The target was a DUF2442 domain-containing protein from unclassified Aequorivita, possibly just one domain of it.

Target sequence: MTSKIISFEFIKDYEVRISFDDGQKFEIDLAKYLGKGFARELLDKKKFGELYIEPGGGLAWPNGYDICPVFLRNIVDKEKSELST

Starting antibody Fv, numbered sequentially along each chain: VH: EVQLQESGPSLVKPSQTLSLTCSVTGDSITRGYWSWIRKFPGNKLEYMGYINAGGSAKYHPSLKSRISITRDTSKNQYYLQLNSVTTEDTATYYCASHADGVWGAGTTVTVSS VL: DIVLTQSPATLSVTPGDSVSLSCRASQSAVNNVHWYQQKSHESPRLLIKYTDERASGIPSRFSGSGSGTDFTLSINSVETEDFGMYFCQQRFGFPYTFGGGTKLEIK

The two are predicted to dock like this:
């Protein structure tokens, strides 16, 4: 089931804390998802800081790059599974 | 571990500009969000604003016309300027790390003629 | 602005008592509410971040709960070093705001 992101907060560097509409919250380092194409512009911290939540509940930037909330949910769930062992 | 220390005058005359410095050690001010917060007599806290990792500032709407938050990354310091102060600006001023929740010791500023 | 109302304003207890401090928001702060302790002549100390996560080094007798508009700080078996002021803060909506505080004092 797809969850929508309802809030985020910048932490340090490219780390953000996100909250989904089901109440779950995660910290995630976005840097490794910004390394290609026009997403590389977002490694400039001024541009990274322009992050917003788009109407579908995903993360987006004014330069047109976006990240689907389902993609983020899957990454966070996978990382939690790997760290819990 | 991040540490913050405020410095600046303890007494400022009305209509003058209050200028404070926050010196940060243990972390780079380019890696997070850095706040100015003040505590009025009577224990009321006000979040004045922040400067983000990219150097952009955001200000409490009631202060927007007279506040400035800037930084010097080479010194790892950030600054508060508050113009046209009145006695109502008498407070203890704190700098704080947003991510770590660590505050400086605070500096008490009295606005008096 | 999201207004935070803390209650009670003062709470008088004997060491060993368990207490709960209330923070109510005028509109949803989701889970972005934080709790600070401030003792006389000290800077605020972060106790609880994001509603229910203890900050590093904070004893387990401190816990947080809530969501949306109602948030609680609980102290199980108050110790003498716990007396002082407690503030909640929301960081969901700018301007970020603080509650008026609860003074925890010895009975």

All structures here were computed, and the binding outcomes are predictions from those models, not measurements.

We begin in CDR-H3, with heavy-chain Ala99→Met/Asp100→Asn. Ala99 lay against the target's Ile11 and Lys12, and Asp100 formed a salt bridge with that lysine. Predicted affinity fell sharply from the starting design, and no reliable binding pose emerged. Methionine may have been too bulky for the spot, and asparagine gave up the charge pairing; either could have mattered.

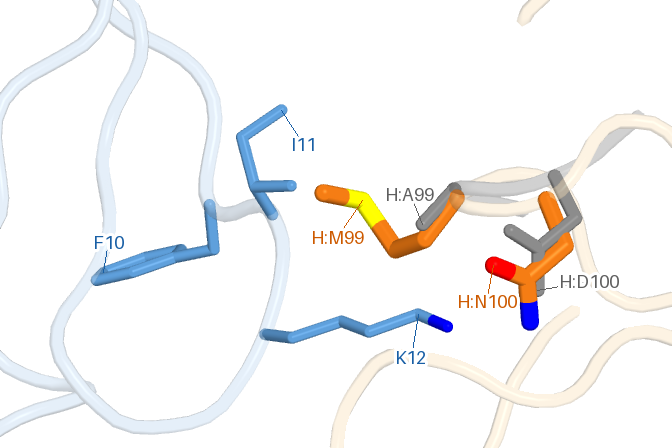
Heavy-chain Ala99→Met/Asp100→Asn overlaid on the earlier pose near Ile11 and Lys12, with old side chains gray, new ones orange and target residues blue. Dashes in these pictures mark polar contacts in a single prediction; only those that persist from model to model count as bonds in the text.

The next design combined heavy-chain Arg31→Tyr with light-chain Asn32→Tyr. Arg31, in CDR-H1, held the target's loop residue Asp13 through packing, a salt bridge and a hydrogen bond between backbones. Asn32, in CDR-L1, hydrogen-bonded to the target's Glu9. Predicted binding was far weaker, and the model could not place the antibody with confidence. Two acidic groups had their partners replaced by large neutral rings, which plausibly suited them less.

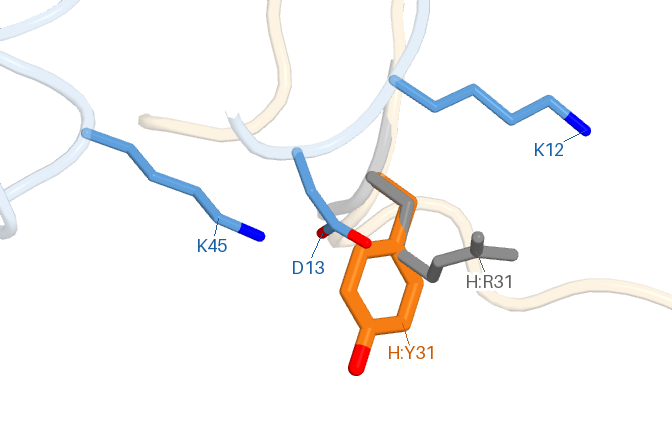
Heavy-chain Arg31→Tyr overlaid on the earlier pose near Lys12, Asp13 and Lys45.

Then came heavy-chain Arg31→Leu/Gly54→Ser, changing the same partner of Asp13 and a CDR-H2 glycine that grazed the target's helical Lys45 and Lys46. This design was predicted to bind much more weakly, with no dependable pose. Leucine cannot form a salt bridge, though the serine may also have contributed.

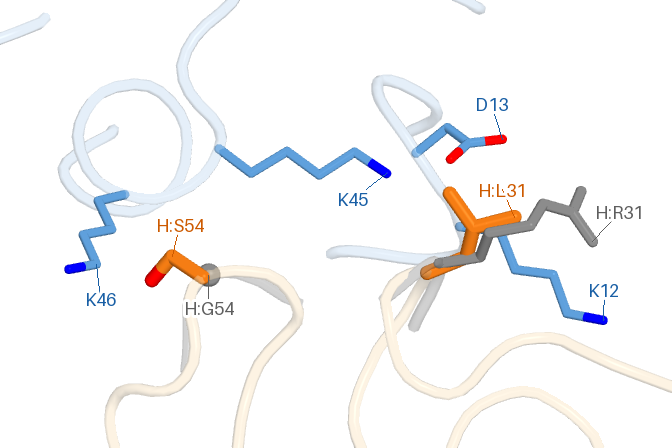
Heavy-chain Arg31→Leu/Gly54→Ser overlaid on the earlier pose near Asp13, Lys45 and Lys46.

Now consider heavy-chain Thr30→Ile with light-chain Phe92→Arg. Thr30 made a backbone hydrogen bond to the target's Lys45, while Phe92, in CDR-L3, rested on the target's Ser7. The pair was computed to be strongly unfavorable, leaving the pose uncertain. Isoleucine keeps the same backbone groups, so I would tentatively suspect the exchange of a flat packing ring for a flexible, charged side chain.

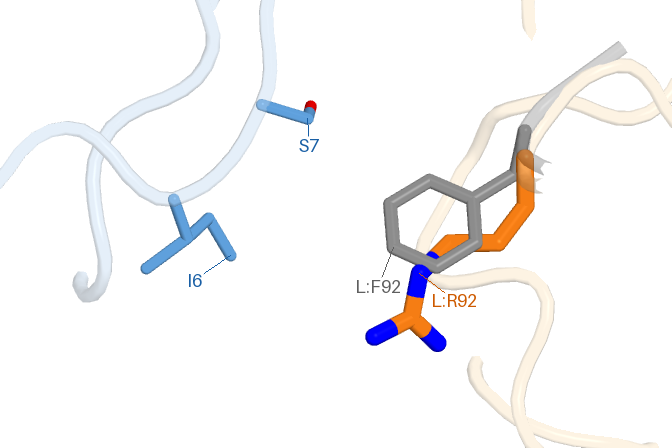
Light-chain Phe92→Arg overlaid on the earlier pose near Ile6 and Ser7.

Light-chain Asn32→Arg/Tyr50→Asn changed two hydrogen-bond partners of the target's Glu9. Tyr50, in CDR-L2, also packed against Glu9 and Arg17 and made a backbone hydrogen bond to Lys25. Predicted affinity decreased steeply, and no convincing complex formed. An arginine near a glutamate sounds attractive, but light-chain Arg91 already paired with Glu9, and a second one may have crowded the site.

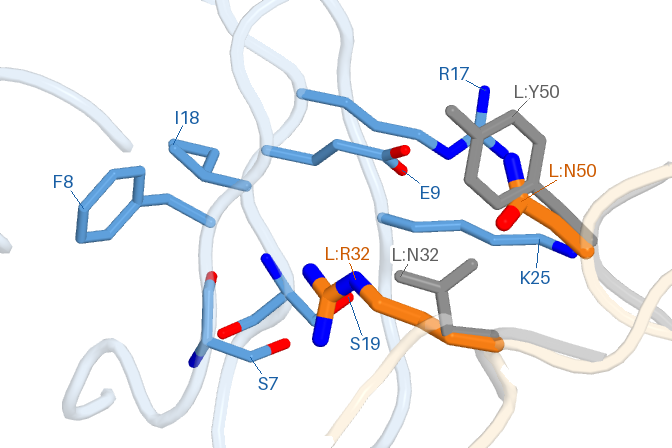
Light-chain Tyr50→Asn/Asn32→Arg overlaid on the earlier pose near Glu9, Arg17 and Lys25.

Next was a single mutation, light-chain Glu53→Trp. This CDR-L2 glutamate formed salt bridges with the target's Arg17 and Lys25. Predicted affinity was essentially unchanged, so the starting design stayed in place. The tryptophan lay across Arg17, Lys25 and Glu27, whose long side chains offer a ring some surface to rest on. That packing perhaps just offset the loss of the salt bridges and of two backbone hydrogen bonds, from heavy-chain Arg31 to Asp13 and from light-chain Tyr50 to Lys25.

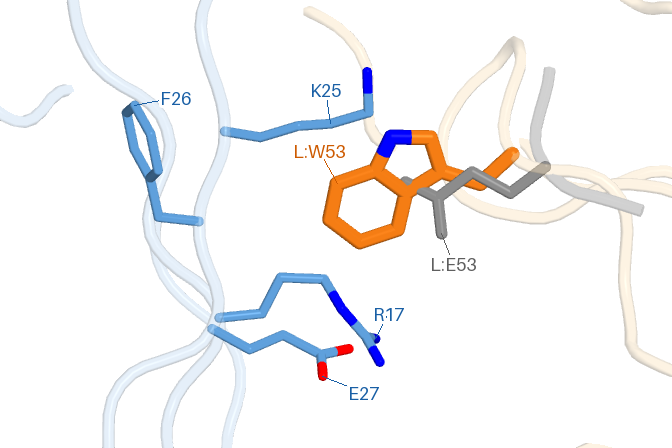
Light-chain Glu53→Trp beside Arg17, Lys25 and Glu27.

Heavy-chain Thr30→Asp altered the residue that had the backbone hydrogen bond to the target's Lys45. Predicted binding stayed about level, and the mutation was not kept. The bond survived, but the aspartate gained no salt bridge. Heavy-chain Arg31 now touched the target's Lys12 and light-chain Arg91 packed against Glu9, while heavy-chain Ala99 and Asp100 lost their contacts with Lys12. These shifts apparently balanced out.

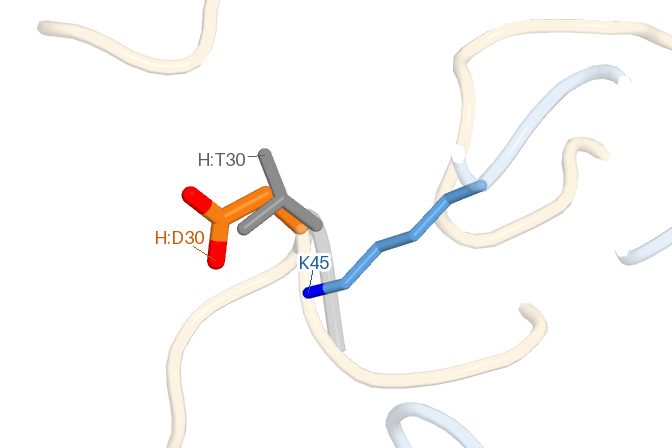
Heavy-chain Thr30→Asp beside Lys45.

Another design paired heavy-chain Gly54→Asn with light-chain Glu53→Ser. The glycine sat at the fringe of the target's Lys45 and Lys46, and the glutamate bridged to Arg17 and Lys25. Predicted affinity fell a long way, with no trustworthy pose. Serine would surrender the salt bridges without supplying tryptophan's broad surface, and the glycine's position may have been intolerant of a side chain.

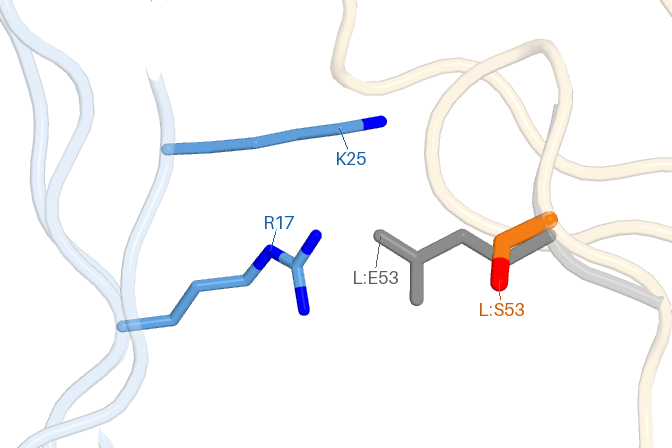
Light-chain Glu53→Ser overlaid on the earlier pose near Arg17 and Lys25.

Back in CDR-H1, heavy-chain Gly32→Gln replaced a residue that only brushed the target's Ile11 and Lys12. Predicted affinity rose, and this became the best design so far. The glutamine packed against Lys12, probably filling space that glycine had left empty. Because the mutation came alone, we can give it the credit.

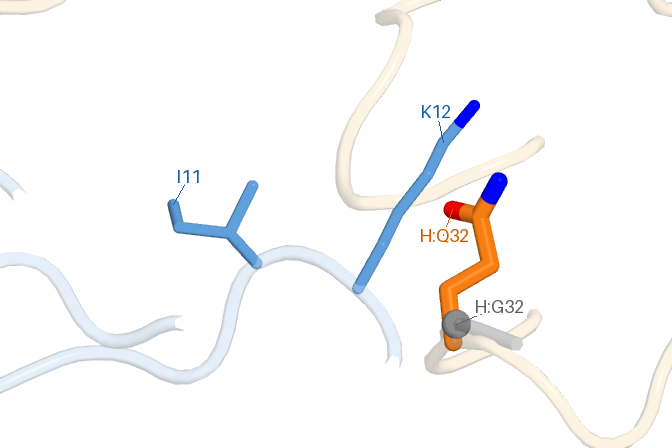
Heavy-chain Gly32→Gln beside Ile11 and Lys12.

On that background came heavy-chain Arg31→Ser/Gly54→Arg. Arg31 still held the target's Asp13, although it also sat near the like charge of Lys12, and Gly54 still skimmed Lys45 and Lys46. The design was predicted to bind far more weakly, and its pose was unresolved. Losing the salt bridge and bringing a positive charge toward two lysines were both plausible costs.

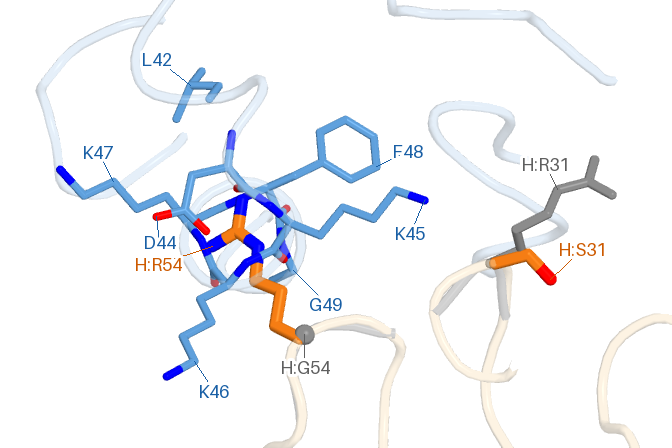
Heavy-chain Arg31→Ser/Gly54→Arg overlaid on the earlier pose near Lys45, Lys46 and Lys47.

The following design exchanged two tyrosines, through heavy-chain Tyr33→His and light-chain Tyr50→Ser. Tyr33 lay against the target's Phe10, and Tyr50 contacted Glu9, Arg17 and Lys25. Predicted binding was stronger than in the best design so far, and both mutations were carried forward. His33 kept the Phe10 contact. Ser50 let go of Glu9 but kept the Arg17 packing and the backbone bond to Lys25, adding a second hydrogen bond to that lysine. Elsewhere, light-chain His34 bonded to Glu9, light-chain Asn31 regained its bond to Ser19, and heavy-chain Ala53 met Lys45. Smaller side chains may have let the antibody settle differently, though neither mutation could be credited alone. Tyr50 was evidently replaceable, so its earlier change to asparagine may have suffered from that particular residue or from the accompanying arginine.

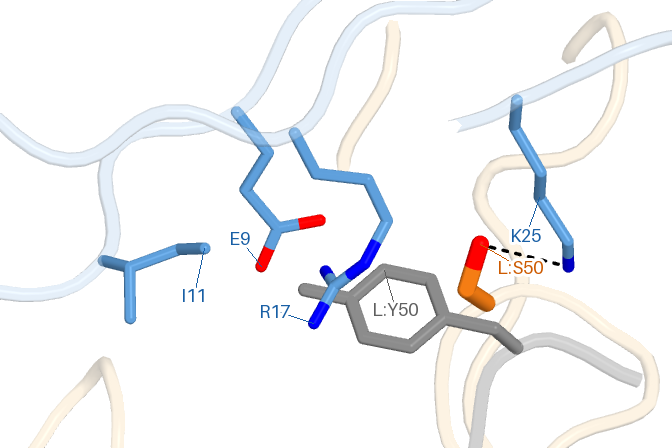
Light-chain Tyr50→Ser beside Glu9, Arg17 and Lys25.

Heavy-chain Gln32→Asp then came together with light-chain Glu53→Trp. Gln32 packed against the target's Lys12, while Glu53 by now had no salt bridges and sat near the target's negatively charged Glu27. Predicted affinity increased, making this the best design so far. Asp32 retained the Lys12 packing without forming a salt bridge, and Trp53 spread across Arg17, Lys25 and Glu27. Unlike before, the tryptophan displaced a likely repulsion instead of useful charge pairs. That could explain the gain, but so could an acidic residue near the lysine.

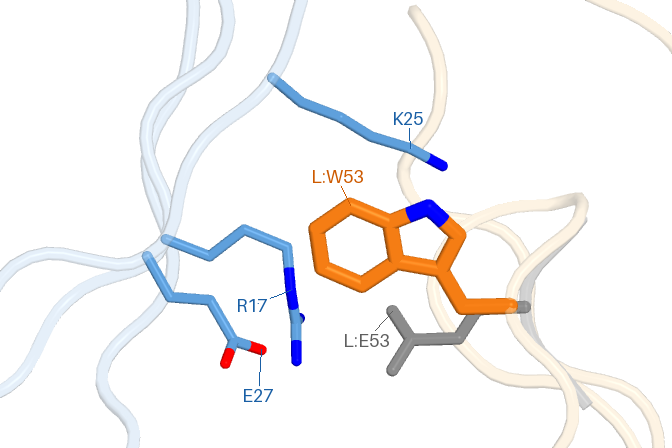
Light-chain Glu53→Trp beside Arg17, Lys25 and Glu27.

We return to CDR-H2 with heavy-chain Ala53→Asp/Gly54→Asp. Ala53 rested on the target's Lys45, and Gly54 lightly touched Lys45 and Lys46. The change was computed to be highly unfavorable, and no reliable pose remained. Opposite charges were not enough here; perhaps the loop could not accommodate the larger side chains.

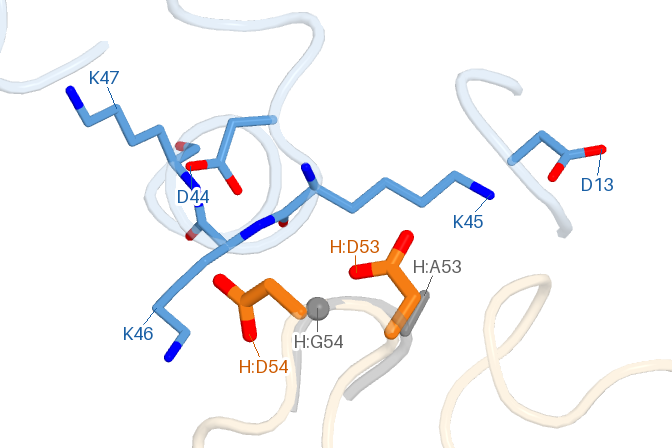
Heavy-chain Ala53→Asp/Gly54→Asp overlaid on the earlier pose near Asp13, Lys45 and Lys46.

Heavy-chain Gly54→Glu/Asp100→Asn changed the glycine beside those same lysines and the aspartate that paired with the target's Lys12. Predicted binding was much weaker, again without a dependable pose. Neutral, positive and negative replacements of Gly54 had now all accompanied large predicted losses, suggesting a need for glycine's small size or backbone freedom. Each had come with another mutation, however, and Asp100→Asn had also appeared in a large predicted loss before.

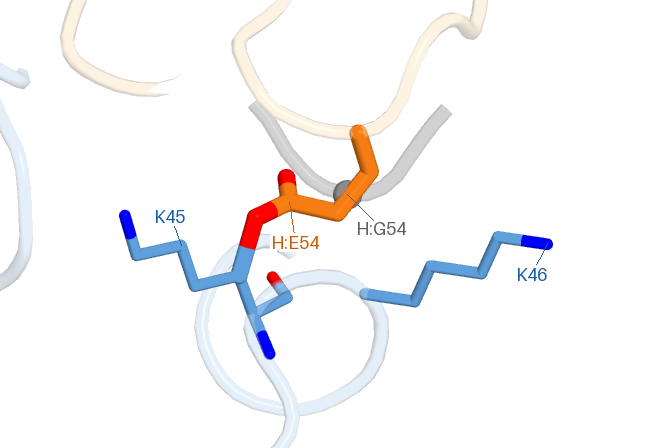
Heavy-chain Gly54→Glu beside Lys45 and Lys46.

Then take heavy-chain Ala53→Phe with light-chain Trp53→Glu. The alanine touched the target's Lys45, and the tryptophan covered Arg17, Lys25 and Glu27. Predicted affinity fell, and neither mutation was kept. Phe53 reached Asp13, Tyr14, Lys45 and Phe48 on the target, and Glu53 formed a salt bridge with Arg17 but again sat near Glu27. Light-chain Val30 gained packing with Ser7, while light-chain Arg91 lost its packing with Glu9. Losing the tryptophan's surface and restoring the repulsion may have outweighed the new contacts, although the phenylalanine could itself have been a poor fit.

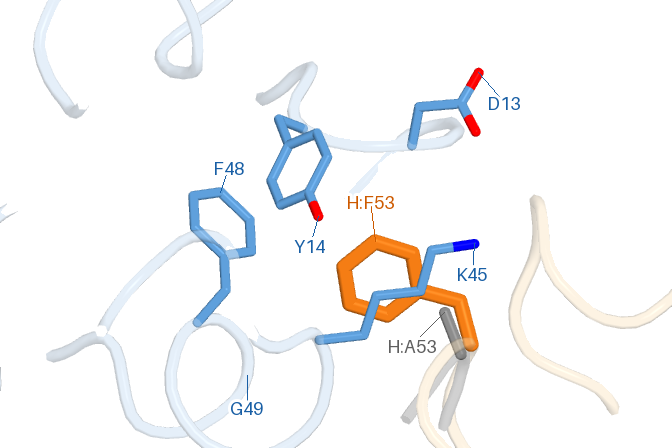
Heavy-chain Ala53→Phe beside Asp13, Tyr14, Lys45 and Phe48.

The best design overall therefore carried heavy-chain Gly32→Asp/Tyr33→His and light-chain Tyr50→Ser/Glu53→Trp. It was predicted to bind far more tightly than the starting design, with a confidently modeled interface.

Its sequence was: VH: EVQLQESGPSLVKPSQTLSLTCSVTGDSITRDHWSWIRKFPGNKLEYMGYINAGGSAKYHPSLKSRISITRDTSKNQYYLQLNSVTTEDTATYYCASHADGVWGAGTTVTVSS VL: DIVLTQSPATLSVTPGDSVSLSCRASQSAVNNVHWYQQKSHESPRLLIKSTDWRASGIPSRFSGSGSGTDFTLSINSVETEDFGMYFCQQRFGFPYTFGGGTKLEIK

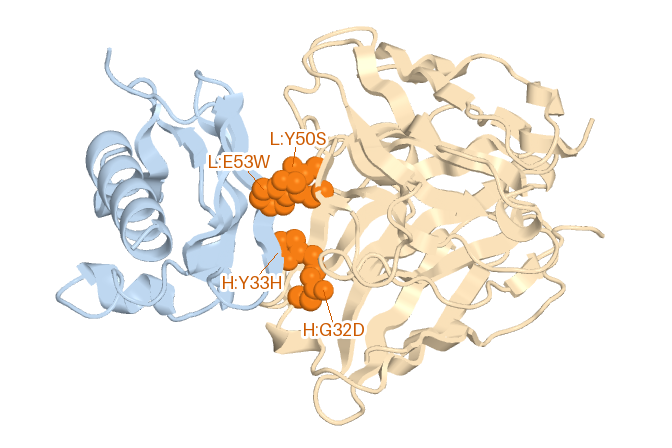
The final complex, with the target pale blue, the antibody pale orange and side chains differing from the start as orange spheres.

So what did this target want? Around its Lys12, the predictions favored acidic partners at heavy-chain Asp27 and Asp100, close packing from heavy-chain Ala99, and a polar side chain such as aspartate or glutamine at heavy-chain position 32. They favored heavy-chain Arg31 for the target's Asp13, and a ring such as heavy-chain His33 against Phe10.

On the light-chain side, they favored Arg91 and His34 as charged and polar partners for the target's Glu9, with Phe92 resting on Ser7. For the patch formed by Arg17, Lys25 and Glu27, they favored a small hydrogen-bonding Ser50, an acidic Asp52 paired with Lys25 and, in that setting, the broad ring of Trp53.

The predictions argued against removing the charges of heavy-chain Arg31 or Asp100, putting bulky residues at light-chain position 32, and enlarging heavy-chain Ala53 or Gly54 beside the target's Lys45 and Lys46, even with a complementary charge. Those cautions came from paired mutations, so each remains an inference about the individual position.